# Editing a nanobody against a bacterial GNAT acetyltransferase

The starting design is a 118-residue nanobody that sits against the strands of a bacterial GNAT family N-acetyltransferase. All structures and outcomes here come from computational prediction, and none has been tested experimentally.

Target sequence: MDFKLKELGQDEFAFHLEDEGRNVGEITWTEMSDVMVVEYTFVEETLRHHGLAKKLLDRAAQYAREKGFKIEPVCSYAAVAFDRYKEYDDVKM

Starting nanobody: QVQLVESGGGLVQPGGSLRLSCAASGFTLSDARMNWYRQVPGQGLEWVTSISLAGYLTYADSVKGRFTVSRDNPKSTVSLQMNSLKPEDTGVYYCMATVYVGGSTEHWGQGTQVTVSS

Computed backbone of the complex, before any changes:
């Protein structure tokens, strides 16, 4: 399974998680100056409960660290994960 | 089924204004990222503006300060107010929806022509 960065518009991006060319999950954000507004996290129903949503968020957090961004966790998964795990405190708004 | 229908295009003089409308059906607007694209003669498809899922508005640099995008969820419409139009704004304007229901799917309208000419 591989992450692919997708440009959805000038300031709009997603990571797609691809398995043999299939998009099986995604995390989507809008970049507002130096903030990643994370708006959507999805994992294909048959692949849920395998930690893929967390892997998507971890990849987005890595991207934020590389760019010097902070994350605004608007989607429910990211919001809950940021409250639950301290490992995101360095990118938390 | 998802359907997007653009309207409001036409011929306008430089410096003029137009308001485009996109009527959406087959999905709830709040489940979608709504976009405007344009096909400029002699160039590829160009992203113009978006309304994110969270309602943030983003604009291409070439239109910032001149164009305003908005949505009316009860009426299932998206509007693009275009002010201070220039000849380089000439093109076919497309409404596009990325609908986030069990993944993401892209849906395109048929386009409306905008011509800015004296």
């Amino acid at each position: 399974m591989d992450f692919k960065l997708k440009e959805l518009g000038q300031d709009e991006f997603a990571f797609h998680l691809e398995d043999e060319g299939r998009n099986v999950g995604e995390i989507t954000w809008t970049e507002m100056s130096d903030v990643m507004v994370v708006e959507y996290t999805f994992v294909e129903e048959t692949l849920r409960h395998h930690g893929l949503a967390k892997k998507l968020l971890d990849r987005a957090a890595q991207y934020a660290r590389e760019k010097g961004f902070k994350i605004e966790p608007v989607c429910s998964y990211a919001a809950v994960a940021f409250d639950r795990y301290k490992e995101y405190d360095d990118v938390k708004m | 089924q998802v359907q997007l229908v653009e309207s409001g295009g036409g011929l306008v003089q430089p410096g003029g204004s137009l308001r485009l409308s996109c009527a959406a059906s087959g999905f709830t607007l709040s489940d979608a990222r709504m976009n405007w694209y344009r096909q400029v003669p002699g160039q590829g498809l160009e992203w113009v503006t978006s309304i994110s899922l969270a309602g943030y508005l983003t604009y291409a640099d070439s239109v910032k300060g001149r164009f305003t995008v908005s949505r009316d969820n009860p009426k299932s419409t998206v509007s693009l107010q275009m002010n201070s139009l220039k000849p380089e704004d000439t093109g076919v304007y497309y409404c596009m929806a990325t609908v986030y229901v069990g993944g993401s799917t892209e849906h395109w309208g048929q386009g409306t022509q905008v011509t800015v000419s004296s």

Numbering runs sequentially along each chain, without an antibody scheme. In the binder's CDR1 loop, Arg33 forms salt bridges with target Glu12 and Glu39 and a hydrogen bond with target Thr30. In CDR2, Ser50 and Thr58 hydrogen-bond to target Glu12, and Ser52 to Glu39. Binder Leu53 and Ala54 also rest on that glutamate, while Tyr56 covers target Met32 and Val37.

From CDR3, Tyr100 and Gly103 meet target Tyr40, and Ser104 hydrogen-bonds to target Glu26. Framework residues Tyr37 and Trp47 reach the target's Leu8 to Gln10 stretch. This design is the first running best, and each mutant is built from and compared with the running best of the moment.

## Serine 50 to aspartate, threonine 58 to methionine, tyrosine 100 to arginine

Together, these edits are predicted to diminish binding sharply. The mutant has no reliable pose. It replaces two hydrogen-bond partners of target Glu12, one with a like charge, and removes the ring lying on target Tyr40. Any of these could be responsible.

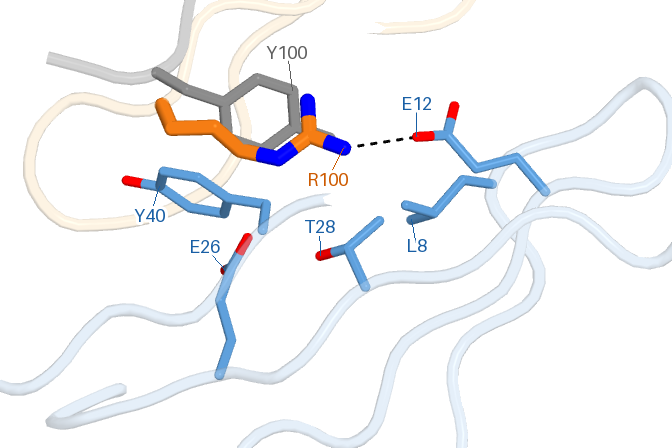
Tyrosine 100 to arginine near target Glu26, Thr28 and Tyr40, with the old side chain gray, the new one orange and target residues blue. The close-ups each come from a single predicted structure, whose polar contacts are dashed; a bond that most other predictions lack is treated as absent in the text.

## Serine 50 to isoleucine

Isoleucine alone at position 50 is predicted to diminish binding. Serine hydrogen-bonds to target Glu12, whereas the mutant cannot be placed with confidence. A bulkier, nonpolar group probably suits that carboxylate poorly.

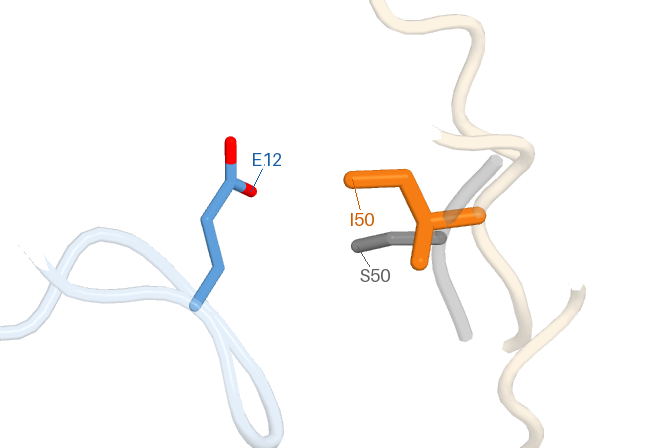
Serine 50 to isoleucine beside target Glu12.

## Tyrosine 56 to phenylalanine

Predicted binding diminishes with phenylalanine at position 56. Tyrosine lies against target Met32 and Val37, and the edit removes only its hydroxyl, yet the pose becomes uncertain. Those nonpolar contacts do not explain the loss.

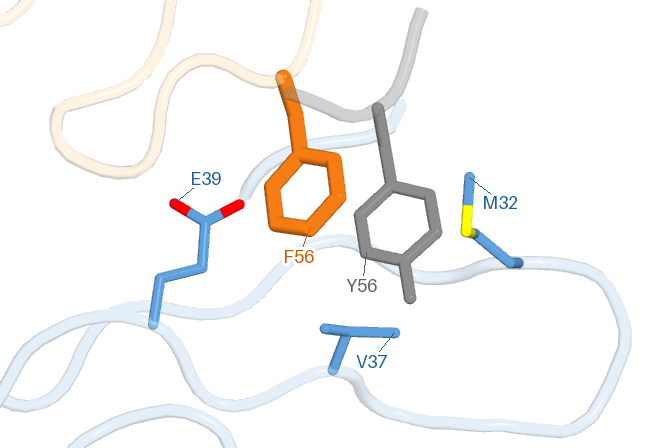
Tyrosine 56 to phenylalanine with target Met32, Val37 and Glu39.

## Glycine 103 to proline

Proline at position 103 is predicted to boost binding greatly. Glycine's backbone hydrogen bond to target Tyr40 goes, but binder Gly102 makes one instead, and the proline ring settles against target Phe42. The added packing, or a stiffer loop, may account for the gain. This mutant becomes the running best.

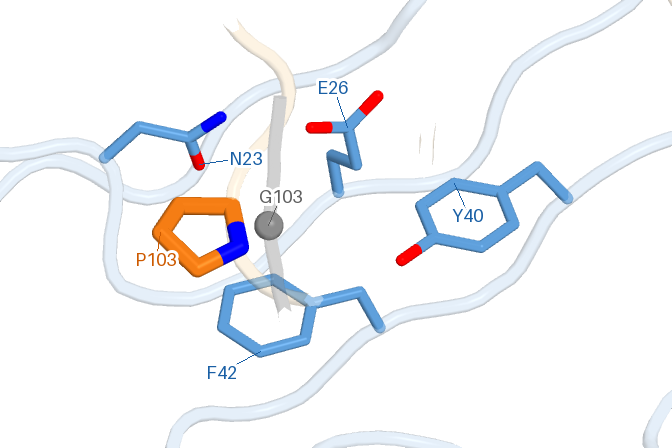
Glycine 103 to proline near target Tyr40 and Phe42.

## Tyrosine 100 to methionine

A large drop in predicted binding follows from methionine at position 100. Tyrosine rests on target Thr28 and Tyr40. Methionine keeps only Tyr40, adding a backbone hydrogen bond to it, while binder Ala54 loses its backbone bond to target Glu39. A flat ring probably covers this surface better than a flexible chain, and the tyrosine stays.

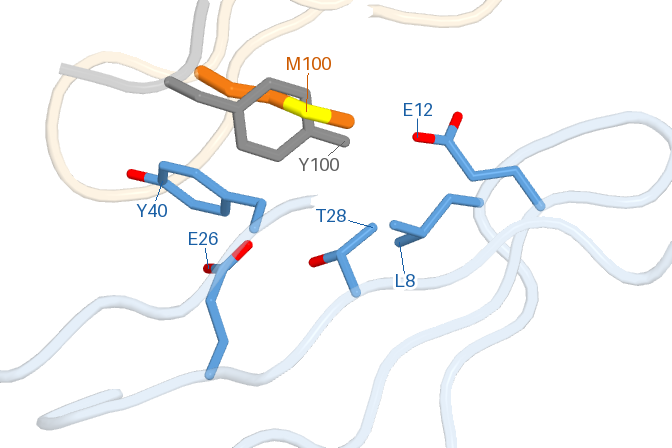
Tyrosine 100 to methionine near target Thr28 and Tyr40.

## Threonine 28 to serine, tyrosine 100 to phenylalanine, proline 103 to glycine

This combination is predicted to boost binding. Binder position 28 makes no lasting contact before or after. Phe100 keeps target Thr28 and Tyr40 and also reaches Leu8, while the restored Gly103 trades packing on target Phe42 for glancing contacts. Binder Arg33 gains a hydrogen bond to the backbone of target Gln10.

The phenylalanine's wider reach is a plausible cause, but this mutant cannot separate the edits. All three carry into the new running best.

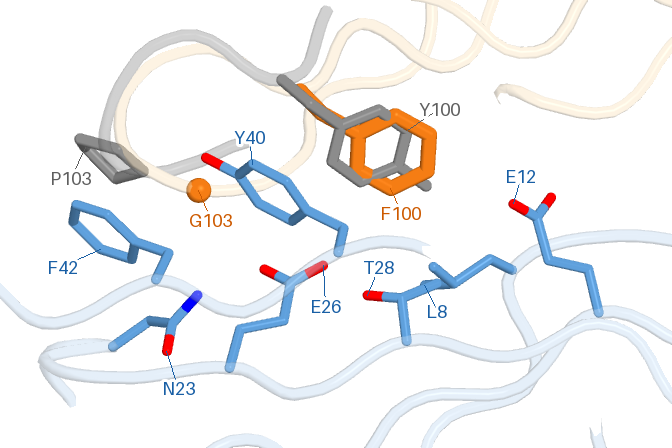
Tyrosine 100 to phenylalanine and proline 103 to glycine with target Leu8, Thr28, Tyr40 and Phe42.

## Methionine 96 to isoleucine, threonine 98 to tyrosine, glycine 102 to phenylalanine

These CDR3 edits are predicted to diminish binding substantially. Position 96 loses a faint contact with target Leu8. Tyr98 packs against that leucine and hydrogen-bonds to its backbone, and Phe102 adds target Phe42 while keeping the backbone bond to Tyr40. The new contacts do not explain the decline, though two extra rings might strain the loop.

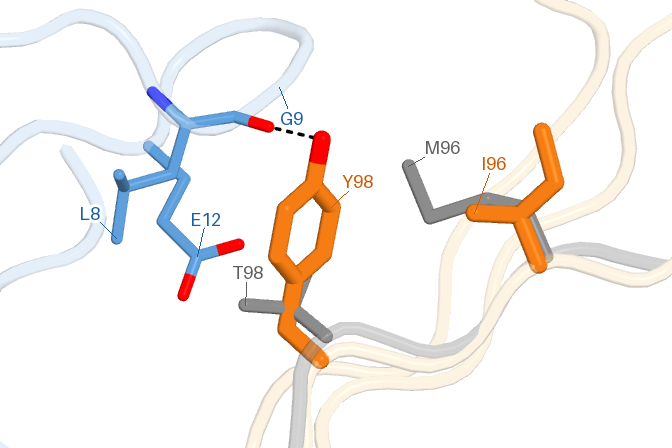
Threonine 98 to tyrosine and methionine 96 to isoleucine near target Leu8, Gly9 and Glu12.

## Serine 104 to aspartate

With aspartate at position 104, predicted binding diminishes steeply. Serine hydrogen-bonds to target Glu26 through both backbone and side chain, and the mutant has no dependable pose. Swapping a hydroxyl donor for a carboxylate probably turns attraction into repulsion.

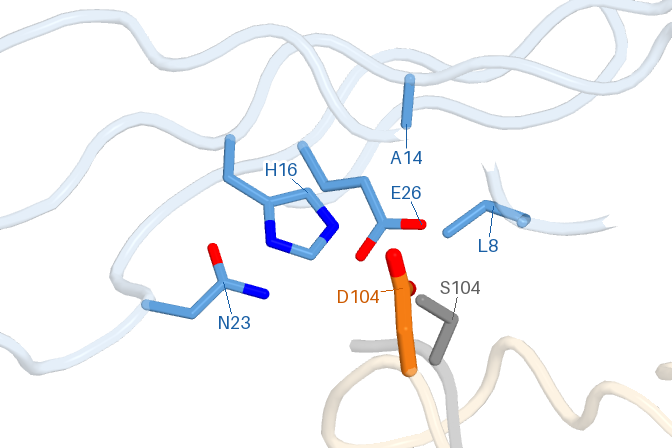
Serine 104 to aspartate, overlaid on the earlier design's pose, near target His16 and Glu26.

## Threonine 98 to phenylalanine

Phenylalanine at position 98 is predicted to diminish binding markedly. Threonine only grazes target Leu8 and Glu12, whereas the ring packs against Leu8. As with tyrosine here, added contact accompanies a poorer result, suggesting that an aromatic ring is too bulky.

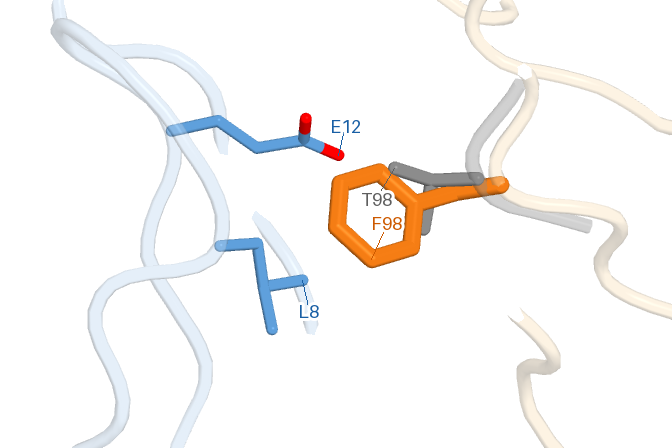
Threonine 98 to phenylalanine with target Leu8 and Glu12.

## Arginine 33 to lysine

Changing arginine 33 to lysine is predicted to diminish binding. Lysine keeps the salt bridge and packing with target Glu12 and the hydrogen bond to Gln10's backbone, so the contacts offer no explanation. Arginine's broader charged group may fit these partners better.

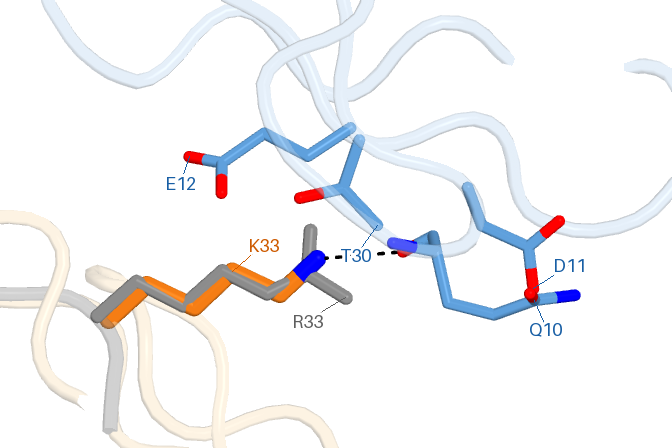
Arginine 33 to lysine near target Gln10, Glu12 and Thr30.

## Arginine 33 to histidine, tyrosine 56 to tryptophan, serine 104 to glutamine

The prediction for this mutant is greatly diminished binding. No trustworthy pose emerges, and three interactions are disturbed at once. Histidine, shorter and mostly neutral, replaces the salt-bridge partner of target Glu12. Tryptophan lacks the hydroxyl with which Tyr56 now bonds to target Glu72, and glutamine lengthens the side chain facing target Glu26. The blame cannot be divided.

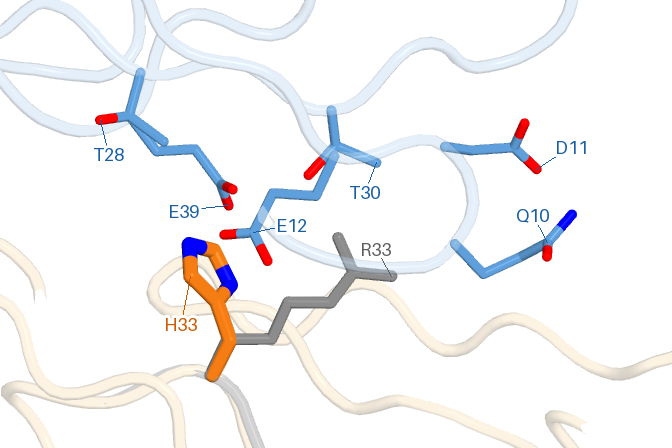
Arginine 33 to histidine, overlaid on the earlier design's pose, near target Gln10, Glu12 and Thr30.

## Serine 52 to proline

Proline at position 52 is predicted to diminish binding. The serine's hydrogen bond to target Glu39 fades to a light touch. Although binder Arg33 gains a bond to target Thr30, binder Ala54 loses its backbone bond to Glu39 and Tyr56 leaves target Val37. Proline's constrained backbone may distort CDR2.

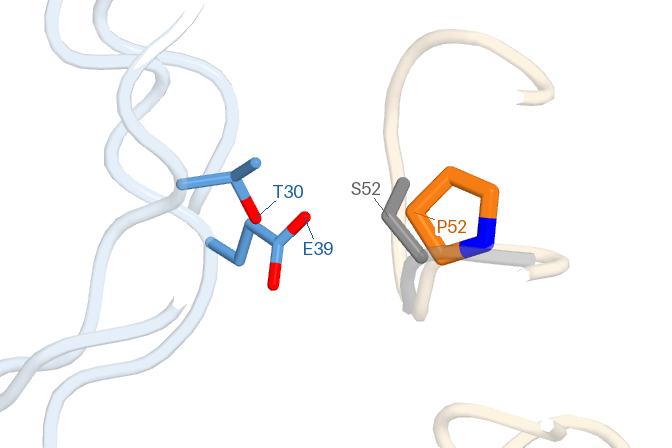
Serine 52 to proline with target Thr30 and Glu39.

## Threonine 98 to isoleucine

Predicted binding gets a boost from isoleucine at position 98. Threonine's marginal contact with target Leu8 becomes real packing, and binder Arg33 gains a hydrogen bond to target Thr30. Isoleucine keeps threonine's branched shape and probably supplies nonpolar surface without a ring's bulk. This mutant is the new running best.

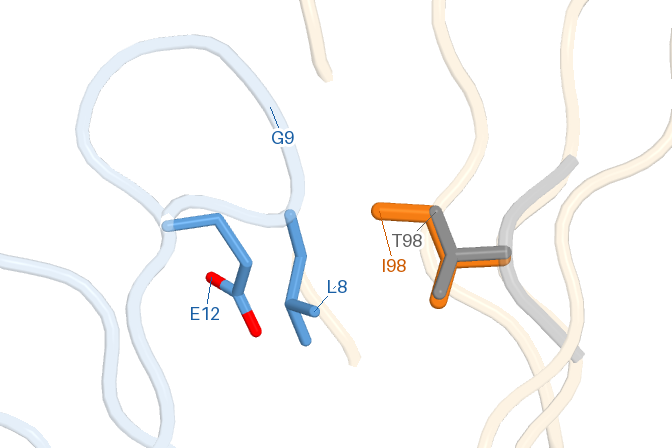
Threonine 98 to isoleucine near target Leu8, Gly9 and Glu12.

## Aspartate 31 to asparagine, arginine 33 to lysine, serine 52 to alanine

These edits leave predicted binding about the same. Binder position 31 stays clear of the target. Lys33 keeps target Gln10 and Glu12 but loses Thr30, and Ala52 gives up the hydrogen bond to target Glu39. Binder Ile98 gains packing on Glu12, while Phe100 loses target Leu8. Why lysine is tolerated in this setting is unclear, and the running best stands.

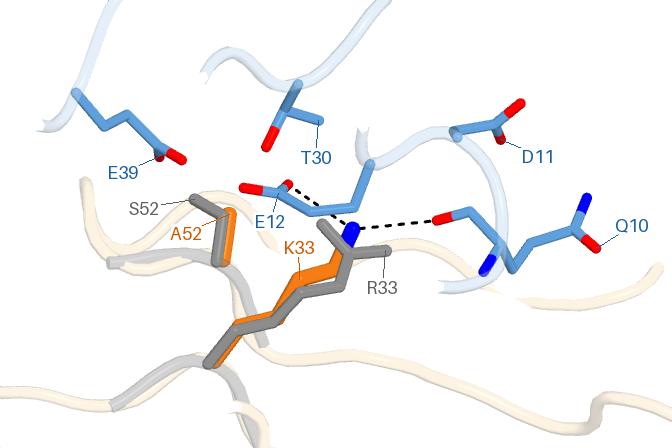
Arginine 33 to lysine and serine 52 to alanine with target Glu12, Thr30 and Glu39.

## Serine 52 to lysine

Lysine at position 52 is predicted to diminish binding severely. Despite its positive charge, it forms no salt bridge with serine's partner, target Glu39. It lies against target Thr30 and Met32 instead, and binder Arg33 loses its bond to Thr30. The chain seems too long for the site.

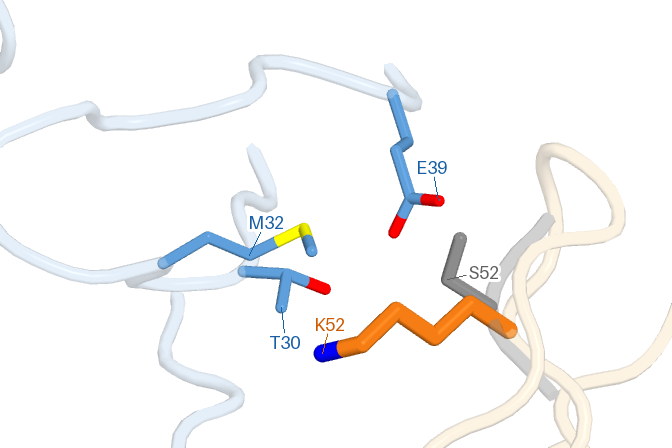
Serine 52 to lysine near target Thr30, Met32 and Glu39.

## Serine 52 to aspartate

Aspartate at position 52 greatly diminishes predicted binding. The mutant finds no convincing pose. It puts a negative charge where serine hydrogen-bonds to target Glu39, so repulsion is the likely cause.

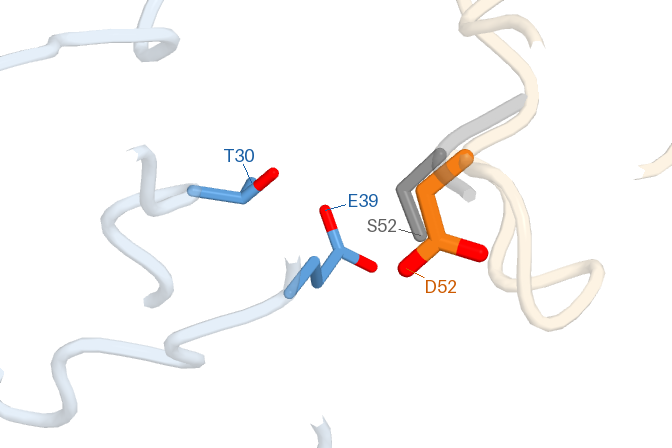
Serine 52 to aspartate, overlaid on the earlier design's pose, with target Thr30 and Glu39.

## Phenylalanine 100 to tyrosine

Returning position 100 to tyrosine is predicted to diminish binding. The ring keeps target Thr28 and Tyr40 and gains a hydrogen bond to Glu12, but loses Leu8. This single edit isolates the preference for phenylalanine, whose nonpolar packing appears to be worth more than the new bond.

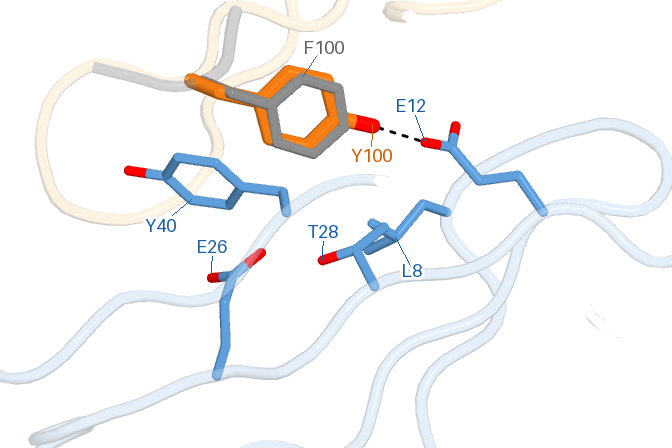
Phenylalanine 100 to tyrosine with target Leu8, Glu12, Thr28 and Tyr40.

## Serine 52 to alanine

Alanine alone at position 52 leaves predicted binding essentially unchanged. It only brushes target Thr30 and Glu39, so serine's hydrogen bond seems dispensable. A small, uncharged residue that leaves the backbone undisturbed appears to be enough. The running best keeps serine.

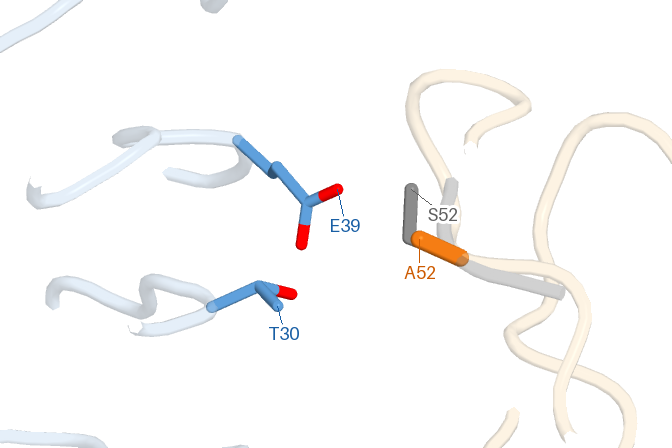
Serine 52 to alanine beside target Thr30 and Glu39.

## The final design and what the target wants

The best design overall is the threonine 98 to isoleucine mutant, which also carries threonine 28 to serine and tyrosine 100 to phenylalanine. Its interface is confidently modelled, and its predicted binding is boosted far above that of the start.

Final nanobody: QVQLVESGGGLVQPGGSLRLSCAASGFSLSDARMNWYRQVPGQGLEWVTSISLAGYLTYADSVKGRFTVSRDNPKSTVSLQMNSLKPEDTGVYYCMAIVFVGGSTEHWGQGTQVTVSS

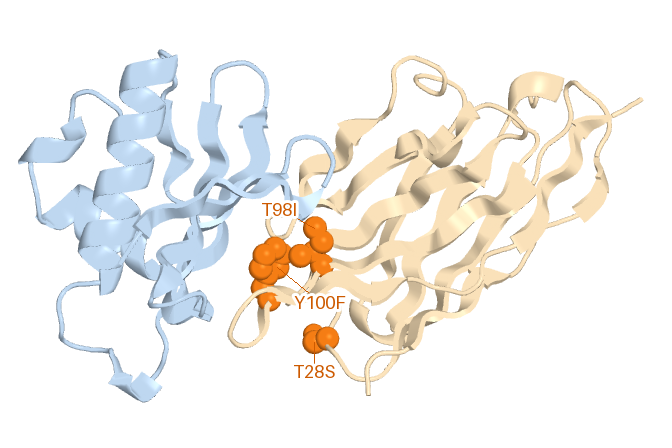
The final complex, with the target pale blue, the binder pale orange and side chains that differ from the start as orange spheres.

The predictions favor well-fitted nonpolar side chains in CDR3: isoleucine at binder position 98 against target Leu8, and phenylalanine at 100 across target Leu8, Thr28 and Tyr40. Binder Gly102 adds a backbone bond to Tyr40. Proline at 103 helps in one background, but the best design has glycine.

The target's glutamates carry much of the remaining interface. The predictions favor binder Arg33 at Glu12, Ser104 at Glu26, and serine or alanine at 52 near Glu39, which the backbones of binder Leu53 and Ala54 also hold. They favor keeping binder Tyr56, which covers target Met32 and Val37 and bonds to Glu72, and also Ser50, although it is not a main contact in the final pose.

They argue against aspartate facing these glutamates, an aromatic ring at 98, methionine at 100, and lysine or proline at 52. On this surface, extra contacts seem to help only when the side chain also suits the space.